# A nanobody against a Bacillota DEAD/DEAH box helicase

The surface covered by this nanobody comprised a helix, the loop leaving it and the following β-strand, with neighboring loops at the margins. It belonged to a DEAD/DEAH box helicase family protein from Bacillota, of which the sequence here may be a single domain. All structures were modeled, so every effect on binding is a prediction rather than a measurement.

Target: MSKSVIQGNIAASATARGNRVLFIVHRKELCQQITNTFAACGVDFSLCTVGMVQTVCRRLAKTPEPKLILVDEAHHILSQSYLSILQHFPGAVVLGFTATPQRMNEGGLGA

Starting nanobody: QVQLVESGGGLVQAGGSLRLSCAASGSIFNVLSEGWYRQAPGKQRELVAAITTSGGTKYADSVKGRFTISRDNAKNTVYLQMNSLKPGDTAVYYCNLKTLGASQSRRYWGQGTQVTVSS

Co-folded model of the target and the binder:
Amino acid sequence: MSKSVIQGNIAASATARGNRVLFIVHRKELCQQITNTFAACGVDFSLCTVGMVQTVCRRLAKTPEPKLILVDEAHHILSQSYLSILQHFPGAVVLGFTATPQRMNEGGLGA
Amino acid sequence: QVQLVESGGGLVQAGGSLRLSCAASGSIFNVLSEGWYRQAPGKQRELVAAITTSGGTKYADSVKGRFTISRDNAKNTVYLQMNSLKPGDTAVYYCNLKTLGASQSRRYWGQGTQVTVSS
């Protein structure tokens, strides 16, 4: 199953339960493709926002409060623009999708 | 392991003040936020206040103007100053640390401290 279909199934399940989803992409060219895939997976777009990271970080006050944040290409997830989004929504669960996990301190997660 | 140790709860008269402390220890990385949640009997746990590593703060509407979250980086300790307490603030208050792991966020919780506000 492709990564975008897996992401779409997660988002569809969350919106079906009434949970708001924020999906963050790094490249704006992917927004429409991701939106089309998510529609095919049954995502309720009244509860789902798909946005490019730099647009979302500039519009945080206008972004509906999510319970779930999905991050595509999360290898830059500690960058300032991603962090500003994640920190703005302290109640949300964050799921990242990347090939290369990043660790800053061995004791924090890998004890 | 991450350990969160809370202190400062207790019984207080309405209109009074309390200061909660949460000292964090252990191997901690990729911190997104630290904060306080509370849970009254029969209710879901709710966010009270959060503070980020850049110093940004967020408060529940019911506590704005009365509660202040702050952090002492040298002591790795987060504080919640609670002023003008009301009986409706009665709850168990939990310190919370939210981190970003390899593929998902993680939450760590303290043991909880009881705050009881009498009329």

Numbering is sequential along each chain, with no antibody scheme. At the start, the binder's CDR1 and CDR2 lay around target L86, Q87 and P90, while CDR3 ran alongside target V94 and G96. Each variant was built on the incumbent, the best design up to that point, and compared with it. Substitutions always refer to the binder.

## V31Q+S105Y

Predicted affinity decreased sharply with V31Q+S105Y, and the complex could not be modeled reliably. Binder V31 had only grazed target Q87, whereas S105 had hydrogen-bonded backbone to backbone with target V94. A tyrosine might have crowded that pairing, but the two effects were not separated.

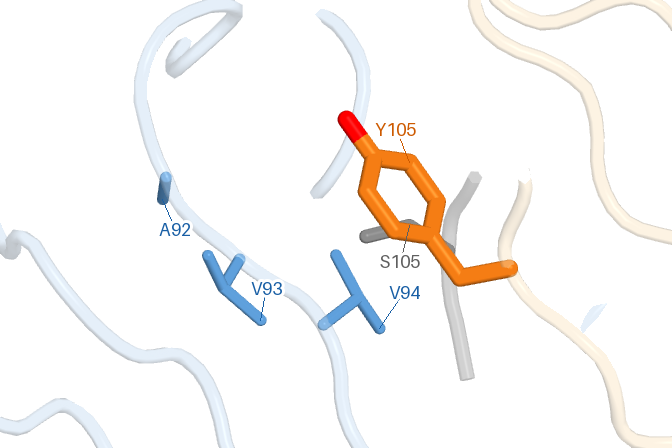
S105Y, overlaid on the earlier pose near target A92, V93 and V94, with the old side chain gray, the new one orange and target residues blue. These views use one predicted model apiece and draw its polar contacts as dashes; the text counts only contacts that most of the models share.

## L32V+S33R

L32V+S33R ranked far lower, with no dependable binding mode. Binder L32 had rested against target L86 and made a backbone hydrogen bond to Q87, while S33 skimmed target P90. Valine may have been too short, or arginine too bulky.

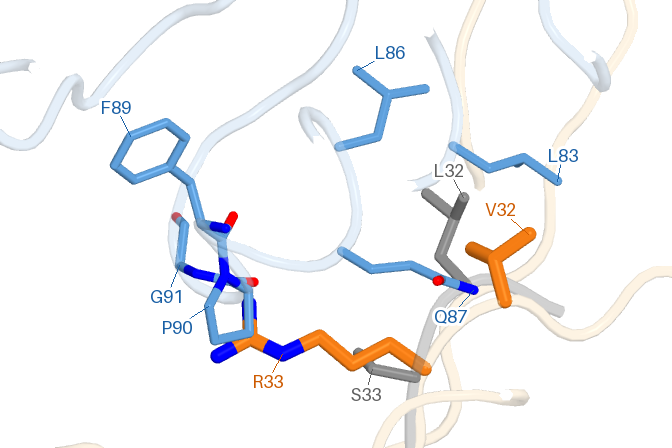
L32V and S33R, overlaid on the earlier pose near target L86, Q87 and P90.

## S27G+F29W+L100Y+S103G

S27G+F29W+L100Y+S103G left predicted affinity about level and was not retained. Binder Y100 took over leucine's contacts with target I77 and V94, and G103 kept the main-chain bond to target G96, which needs no side chain. Neither G27 nor W29 engaged the target consistently, and binder T53 lost its hydrogen bond to target Q87.

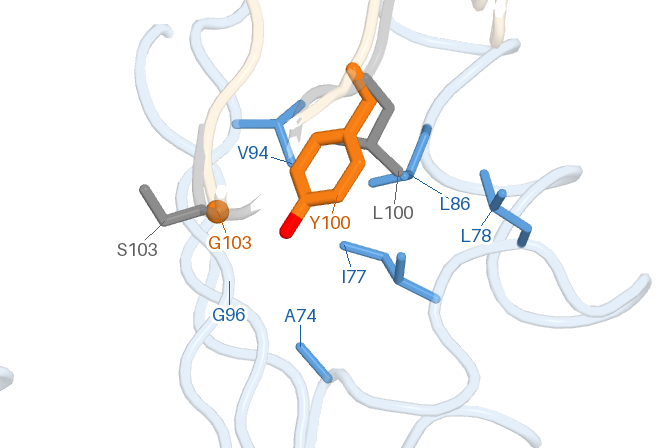
L100Y and S103G with target I77, V94 and G96.

## N30I

N30I was a much poorer predicted binder and could not be placed with confidence. Binder N30 had lain against target L78, seemingly a good neighbor for isoleucine, so the contacts did not explain the result. Asparagine may have helped shape CDR1.

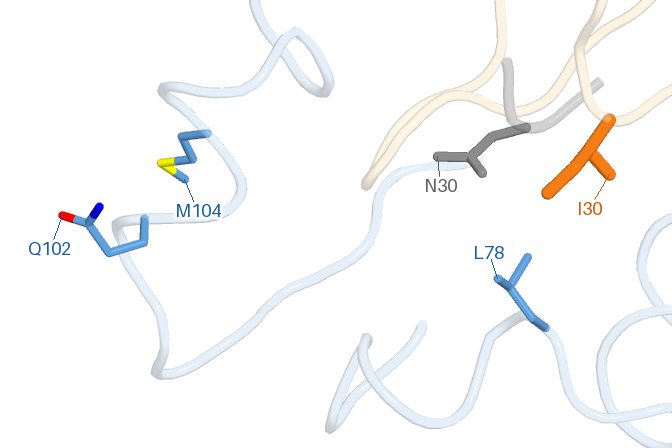
N30I with target L78, Q102 and M104.

## G101Y+R107F

G101Y+R107F was predicted to boost binding greatly and became the incumbent. Binder R107 had hydrogen-bonded to the backbone of target P90 and G91; F107 instead lay against G91 and V93, a plausible home for a flat, nonpolar ring. Binder Y101 found no lasting partner, where glycine had brushed target L109. Binder K98 also gained contact with target P90, and S103 with target I77 and G96. The ring at 107 looked the likelier contributor, though this pair could not establish that.

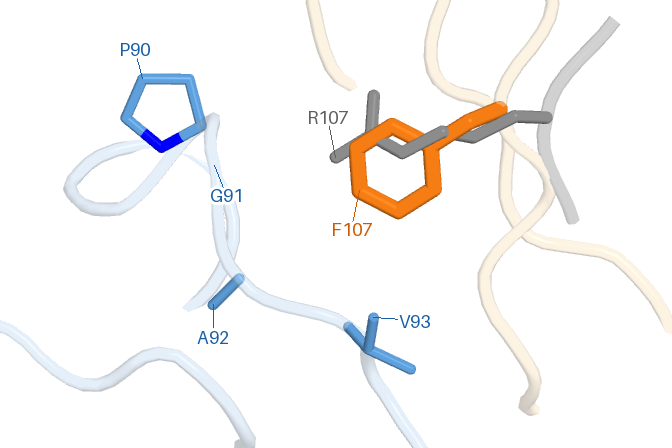
R107F with target P90, G91, A92 and V93.

## A102G+Q104R

A102G+Q104R made little predicted difference, so the incumbent stood. Binder R104 leaned on target L95 as glutamine had, and G102 came just within reach of target I77. Binder S103 gained a hydrogen bond to the target G96 backbone but lost contact with I77, and binder K98 no longer rested against target P90.

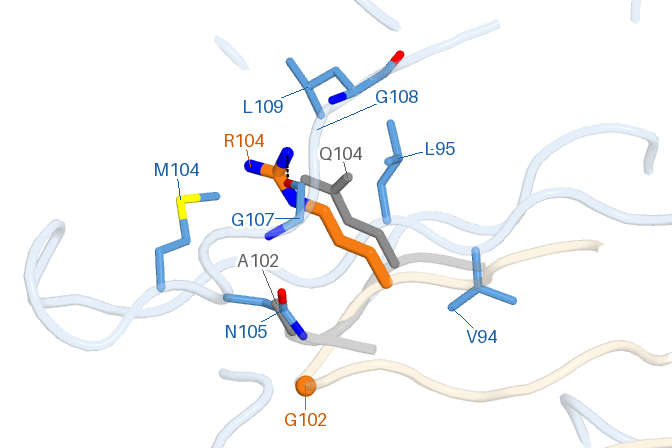
Q104R and A102G with target V94, L95 and M104.

## L32K

The predicted effect of L32K was strongly negative, and no credible complex emerged. Binder L32 had nestled against target L86 and Q87 on the helix. Lysine probably brought a charge into a space better suited to hydrocarbon.

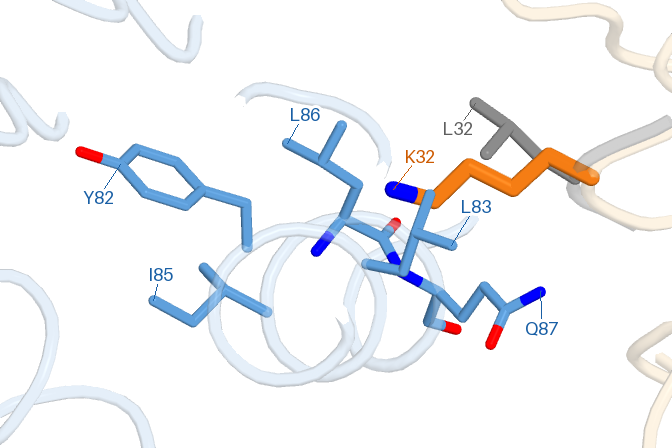
L32K, overlaid on the earlier pose near target L83, L86 and Q87.

## F107L

F107L ranked far lower. Binder L107 failed to maintain the ring's contacts with target G91 and V93, and binder K98 lost its packing against target P90. Hydrophobicity alone was apparently insufficient: this single substitution pointed to phenylalanine's reach and flat face.

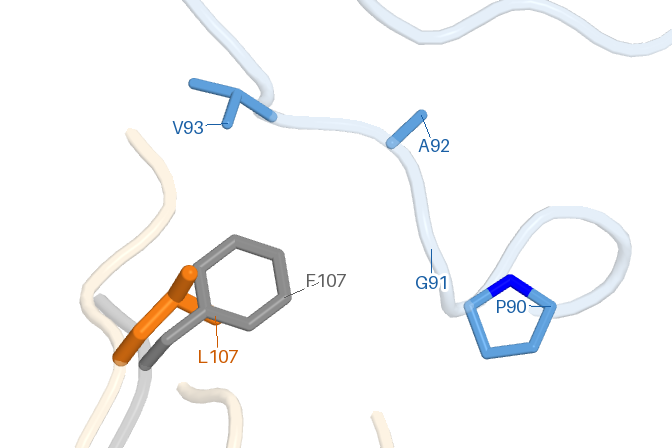
F107L with target P90, G91 and V93.

## K58H

Predicted binding held roughly steady with K58H, which was not adopted. Binder K58 had formed a salt bridge with target E65 and a hydrogen bond to the H88 backbone, besides touching P90. Histidine kept only the P90 contact, suggesting that the polar links contributed little net benefit.

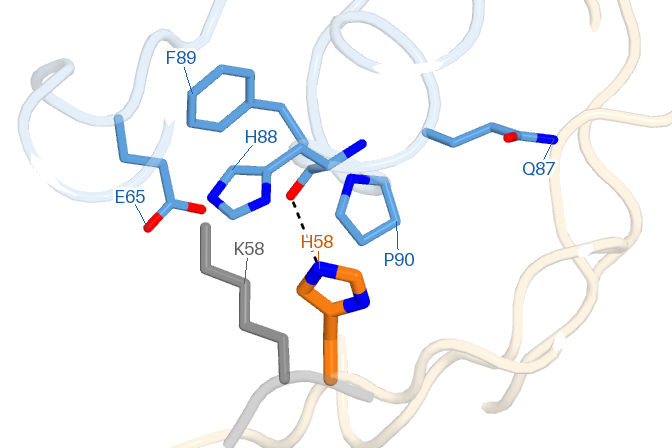
K58H with target E65, H88 and P90.

## L32D+S33T+A50S+L100G

L32D+S33T+A50S+L100G was predicted to diminish binding severely, leaving the arrangement uncertain. It removed the binder leucines that had covered target L86, I77 and V94, and altered S33 and A50 near target P90. Lost nonpolar packing was a reasonable explanation, but no single substitution could be blamed.

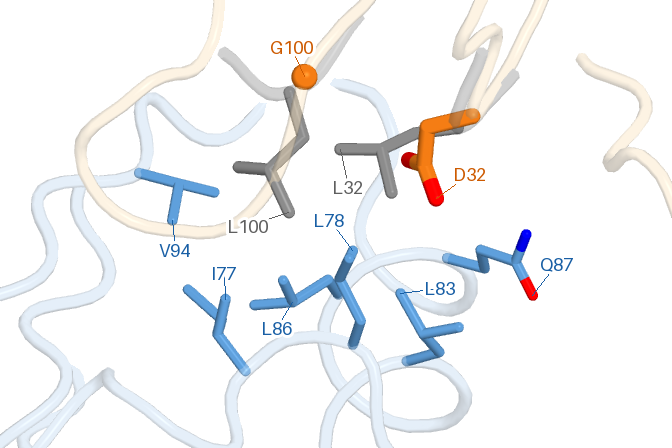
L32D and L100G, overlaid on the earlier pose near target I77, L86 and V94.

## L32N+S103G

With L32N+S103G, predicted affinity decreased steeply and the model gave no trustworthy placement. Binder S103 had touched target I77 and G96, but glycine there had been tolerated in an earlier combination. Suspicion therefore fell more on the polar asparagine replacing leucine beside target L86.

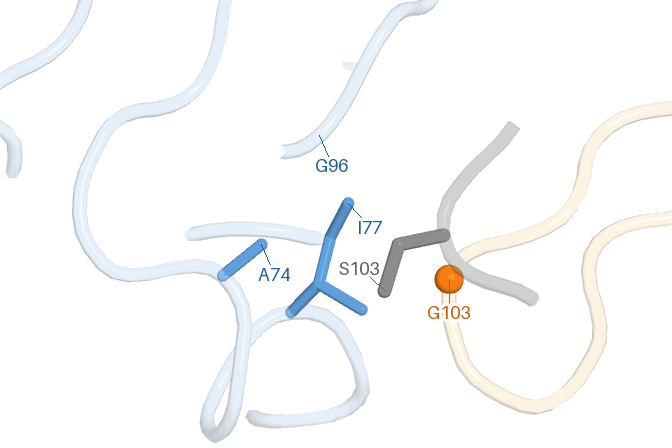
S103G, overlaid on the earlier pose near target A74, I77 and G96.

## K58R+L100G+S103D+S105A

K58R+L100G+S103D+S105A was a far poorer predicted binder, without a well-defined complex. Although arginine preserved the charge that had faced target E65, binder CDR3 lost the leucine over target I77 and V94, acquired a carboxylate near I77, and gave up the serine hydroxyl beside V94. Any of these could have unsettled the loop.

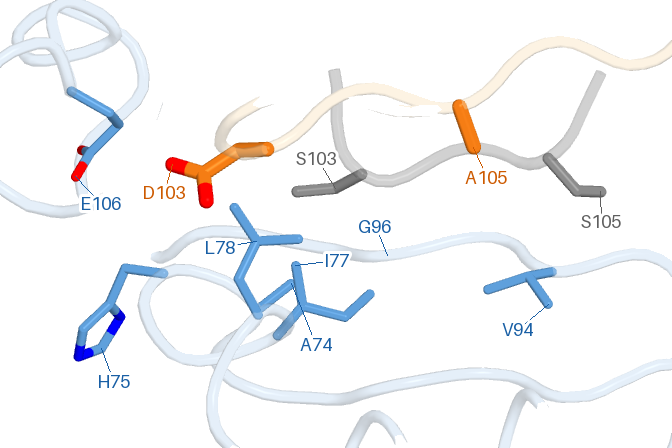
S103D and S105A, overlaid on the earlier pose near target I77, V94 and G96.

## L100F+S105I

L100F+S105I ranked much lower, and its position on the target was unresolved. Binder L100 and S105 had both contacted target V94. Since position 100 had accepted tyrosine earlier, the branched, nonpolar isoleucine at 105 seemed the likelier problem.

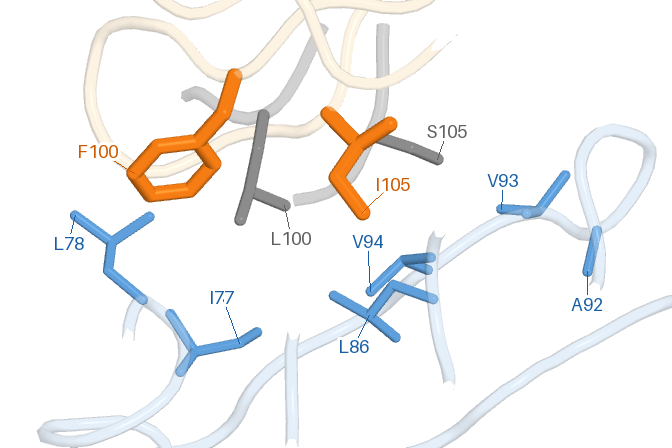
L100F and S105I, overlaid on the earlier pose near target I77, V93 and V94.

## S33N

Predicted affinity increased with S33N, which became the incumbent. Where binder S33 had scarcely reached target P90, asparagine settled against it and hydrogen-bonded to the target Q87 backbone. The longer polar side chain appeared to bridge the end of the helix and the following loop, outweighing the loss of binder K98's packing against P90.

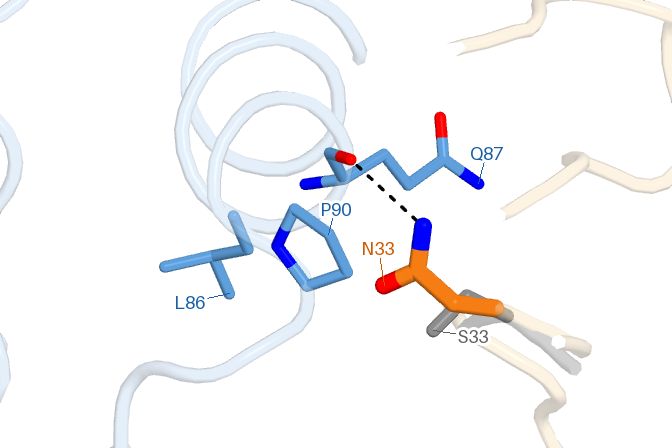
S33N with target L86, Q87 and P90.

## Y101E+S103T

The predicted effect of Y101E+S103T was roughly neutral, and neither substitution was kept. Binder E101, like tyrosine, had no regular target partner. Binder T103 preserved the main-chain pairing with target G96, added a further bond to that backbone, and reached target A74 and I77. The extra contacts brought no net gain in this combination.

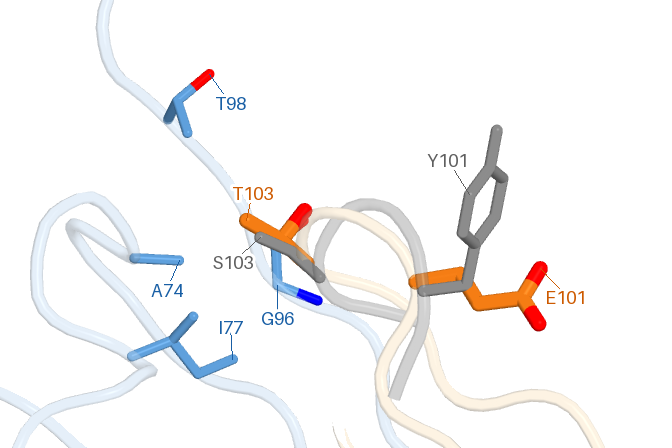
S103T and Y101E with target A74, I77 and G96.

## V31I+N33Q+L100I+F107Y

V31I+N33Q+L100I+F107Y ranked far lower and yielded no convincing complex. Each substitution was chemically conservative, but together they altered binder side chains facing target Q87, P90, I77, V94 and V93. Small mismatches in length or shape may have accumulated, or one may have dominated.

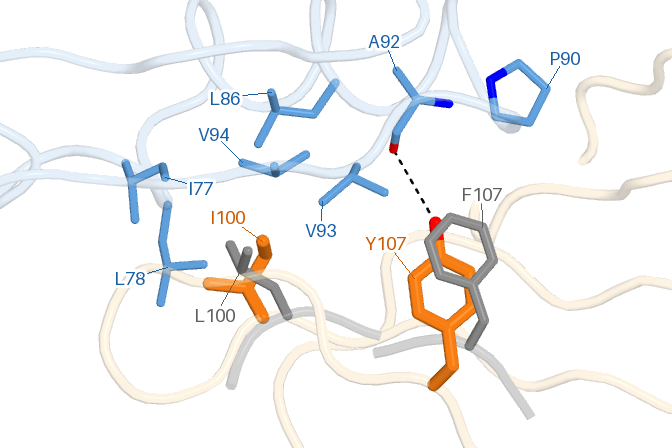
L100I and F107Y, overlaid on the earlier pose near target I77, V93 and V94.

## S105T

S105T was predicted to diminish binding markedly. Yet binder T105 kept serine's hydrogen bonds and packing with target V94 and added contact with V93, so the contacts offered no explanation. The extra methyl may have strained a close fit against the strand, consistent with the poor showing of variants bearing tyrosine or isoleucine here.

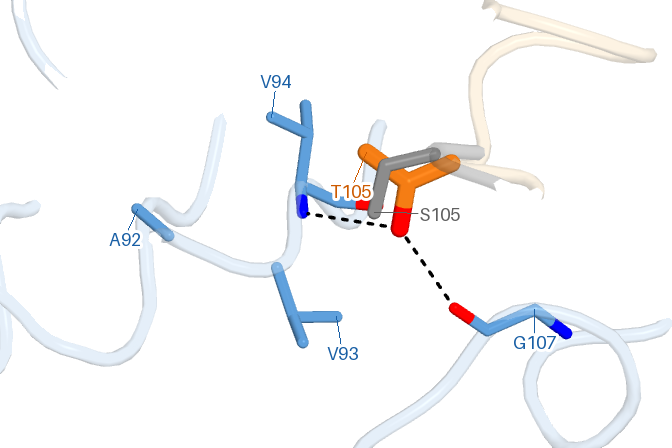
S105T with target A92, V93 and V94.

## F29S+T52S+S103T+Q104N

F29S+T52S+S103T+Q104N was a better predicted binder and became the incumbent. Binder T103 again reached target A74 and I77 and bonded to G96, while N104 kept the contact with target L95 and added a hydrogen bond to the G96 backbone. Binder S52 still touched target Q87, T53 gained a hydrogen bond to it, and position 29 stayed clear of the target. Firmer attachment around G96 was plausible, but S103T had brought no gain in its earlier pairing, and no substitution could be credited alone.

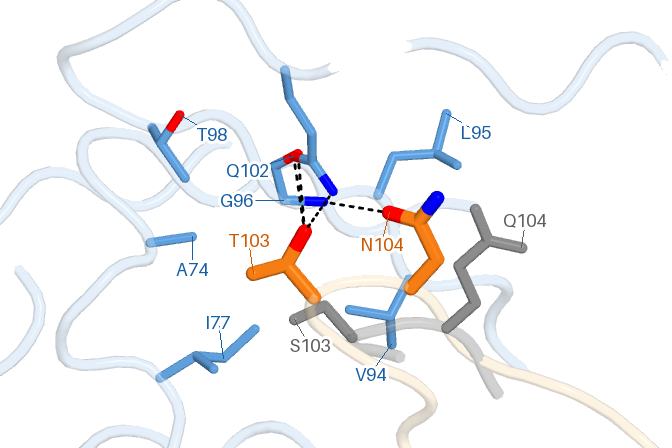
S103T and Q104N with target A74, I77, L95 and G96.

## L32F

L32F decreased predicted affinity substantially. Binder F32 still contacted target L86 and Q87, and binder L100 gained contact with target V94, but binder K98 lost its hydrogen bond to the target F89 backbone. The larger ring may have disturbed the neighboring fit, suggesting that shape mattered here as well as hydrophobicity.

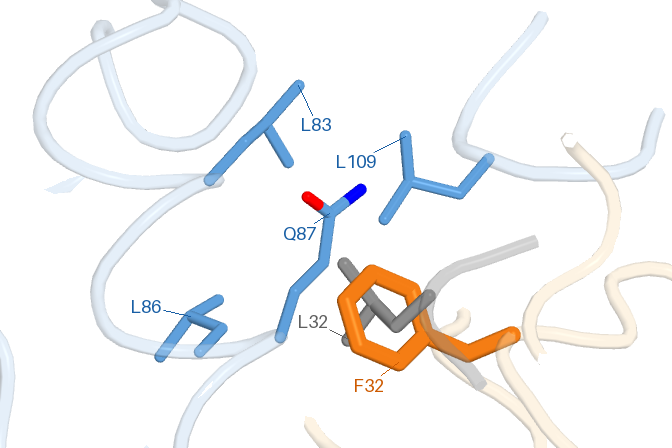
L32F with target L83, L86 and Q87.

## The final design

The best design carried F29S+S33N+T52S+G101Y+S103T+Q104N+R107F. It ranked far higher than the starting nanobody, and its interface was modeled with confidence.

Final nanobody: QVQLVESGGGLVQAGGSLRLSCAASGSISNVLNEGWYRQAPGKQRELVAAISTSGGTKYADSVKGRFTISRDNAKNTVYLQMNSLKPGDTAVYYCNLKTLYATNSRFYWGQGTQVTVSS

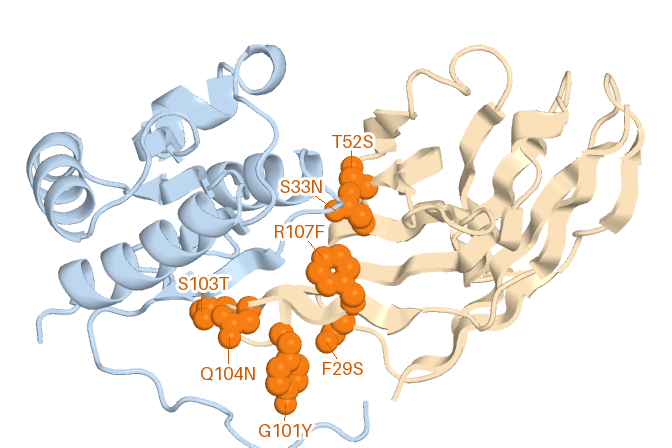
The final complex, with the target pale blue, the binder pale orange and side chains that differ from the start as orange spheres.

## What this target wants from a binder

Along the target's helix and following loop, the predictions favored leucine at binder 32 against L86, and asparagine at binder 33 to reach the Q87 backbone and P90. Binder K98 bonded to the backbone of target F89, P90 and A92, though it was never varied.

Along the strand, they favored main-chain pairing from binder 103 and 105 to target G96 and V94, with serine at 105 and phenylalanine at 107 against target V93. Binder T103 and N104 suited the region around target G96, but improved the ranking only within a larger set. Binder 100 covered target I77 with leucine or, in one combination, tyrosine. Binder 29 and 101 appeared permissive, and the salt bridge from binder 58 to target E65 seemed dispensable.

The predictions argued against charge or extra bulk at binder 32, isoleucine at 30, leucine at 107 and even one added methyl at 105. Throughout, they favored side chains that fitted the surface over those that merely touched more of it.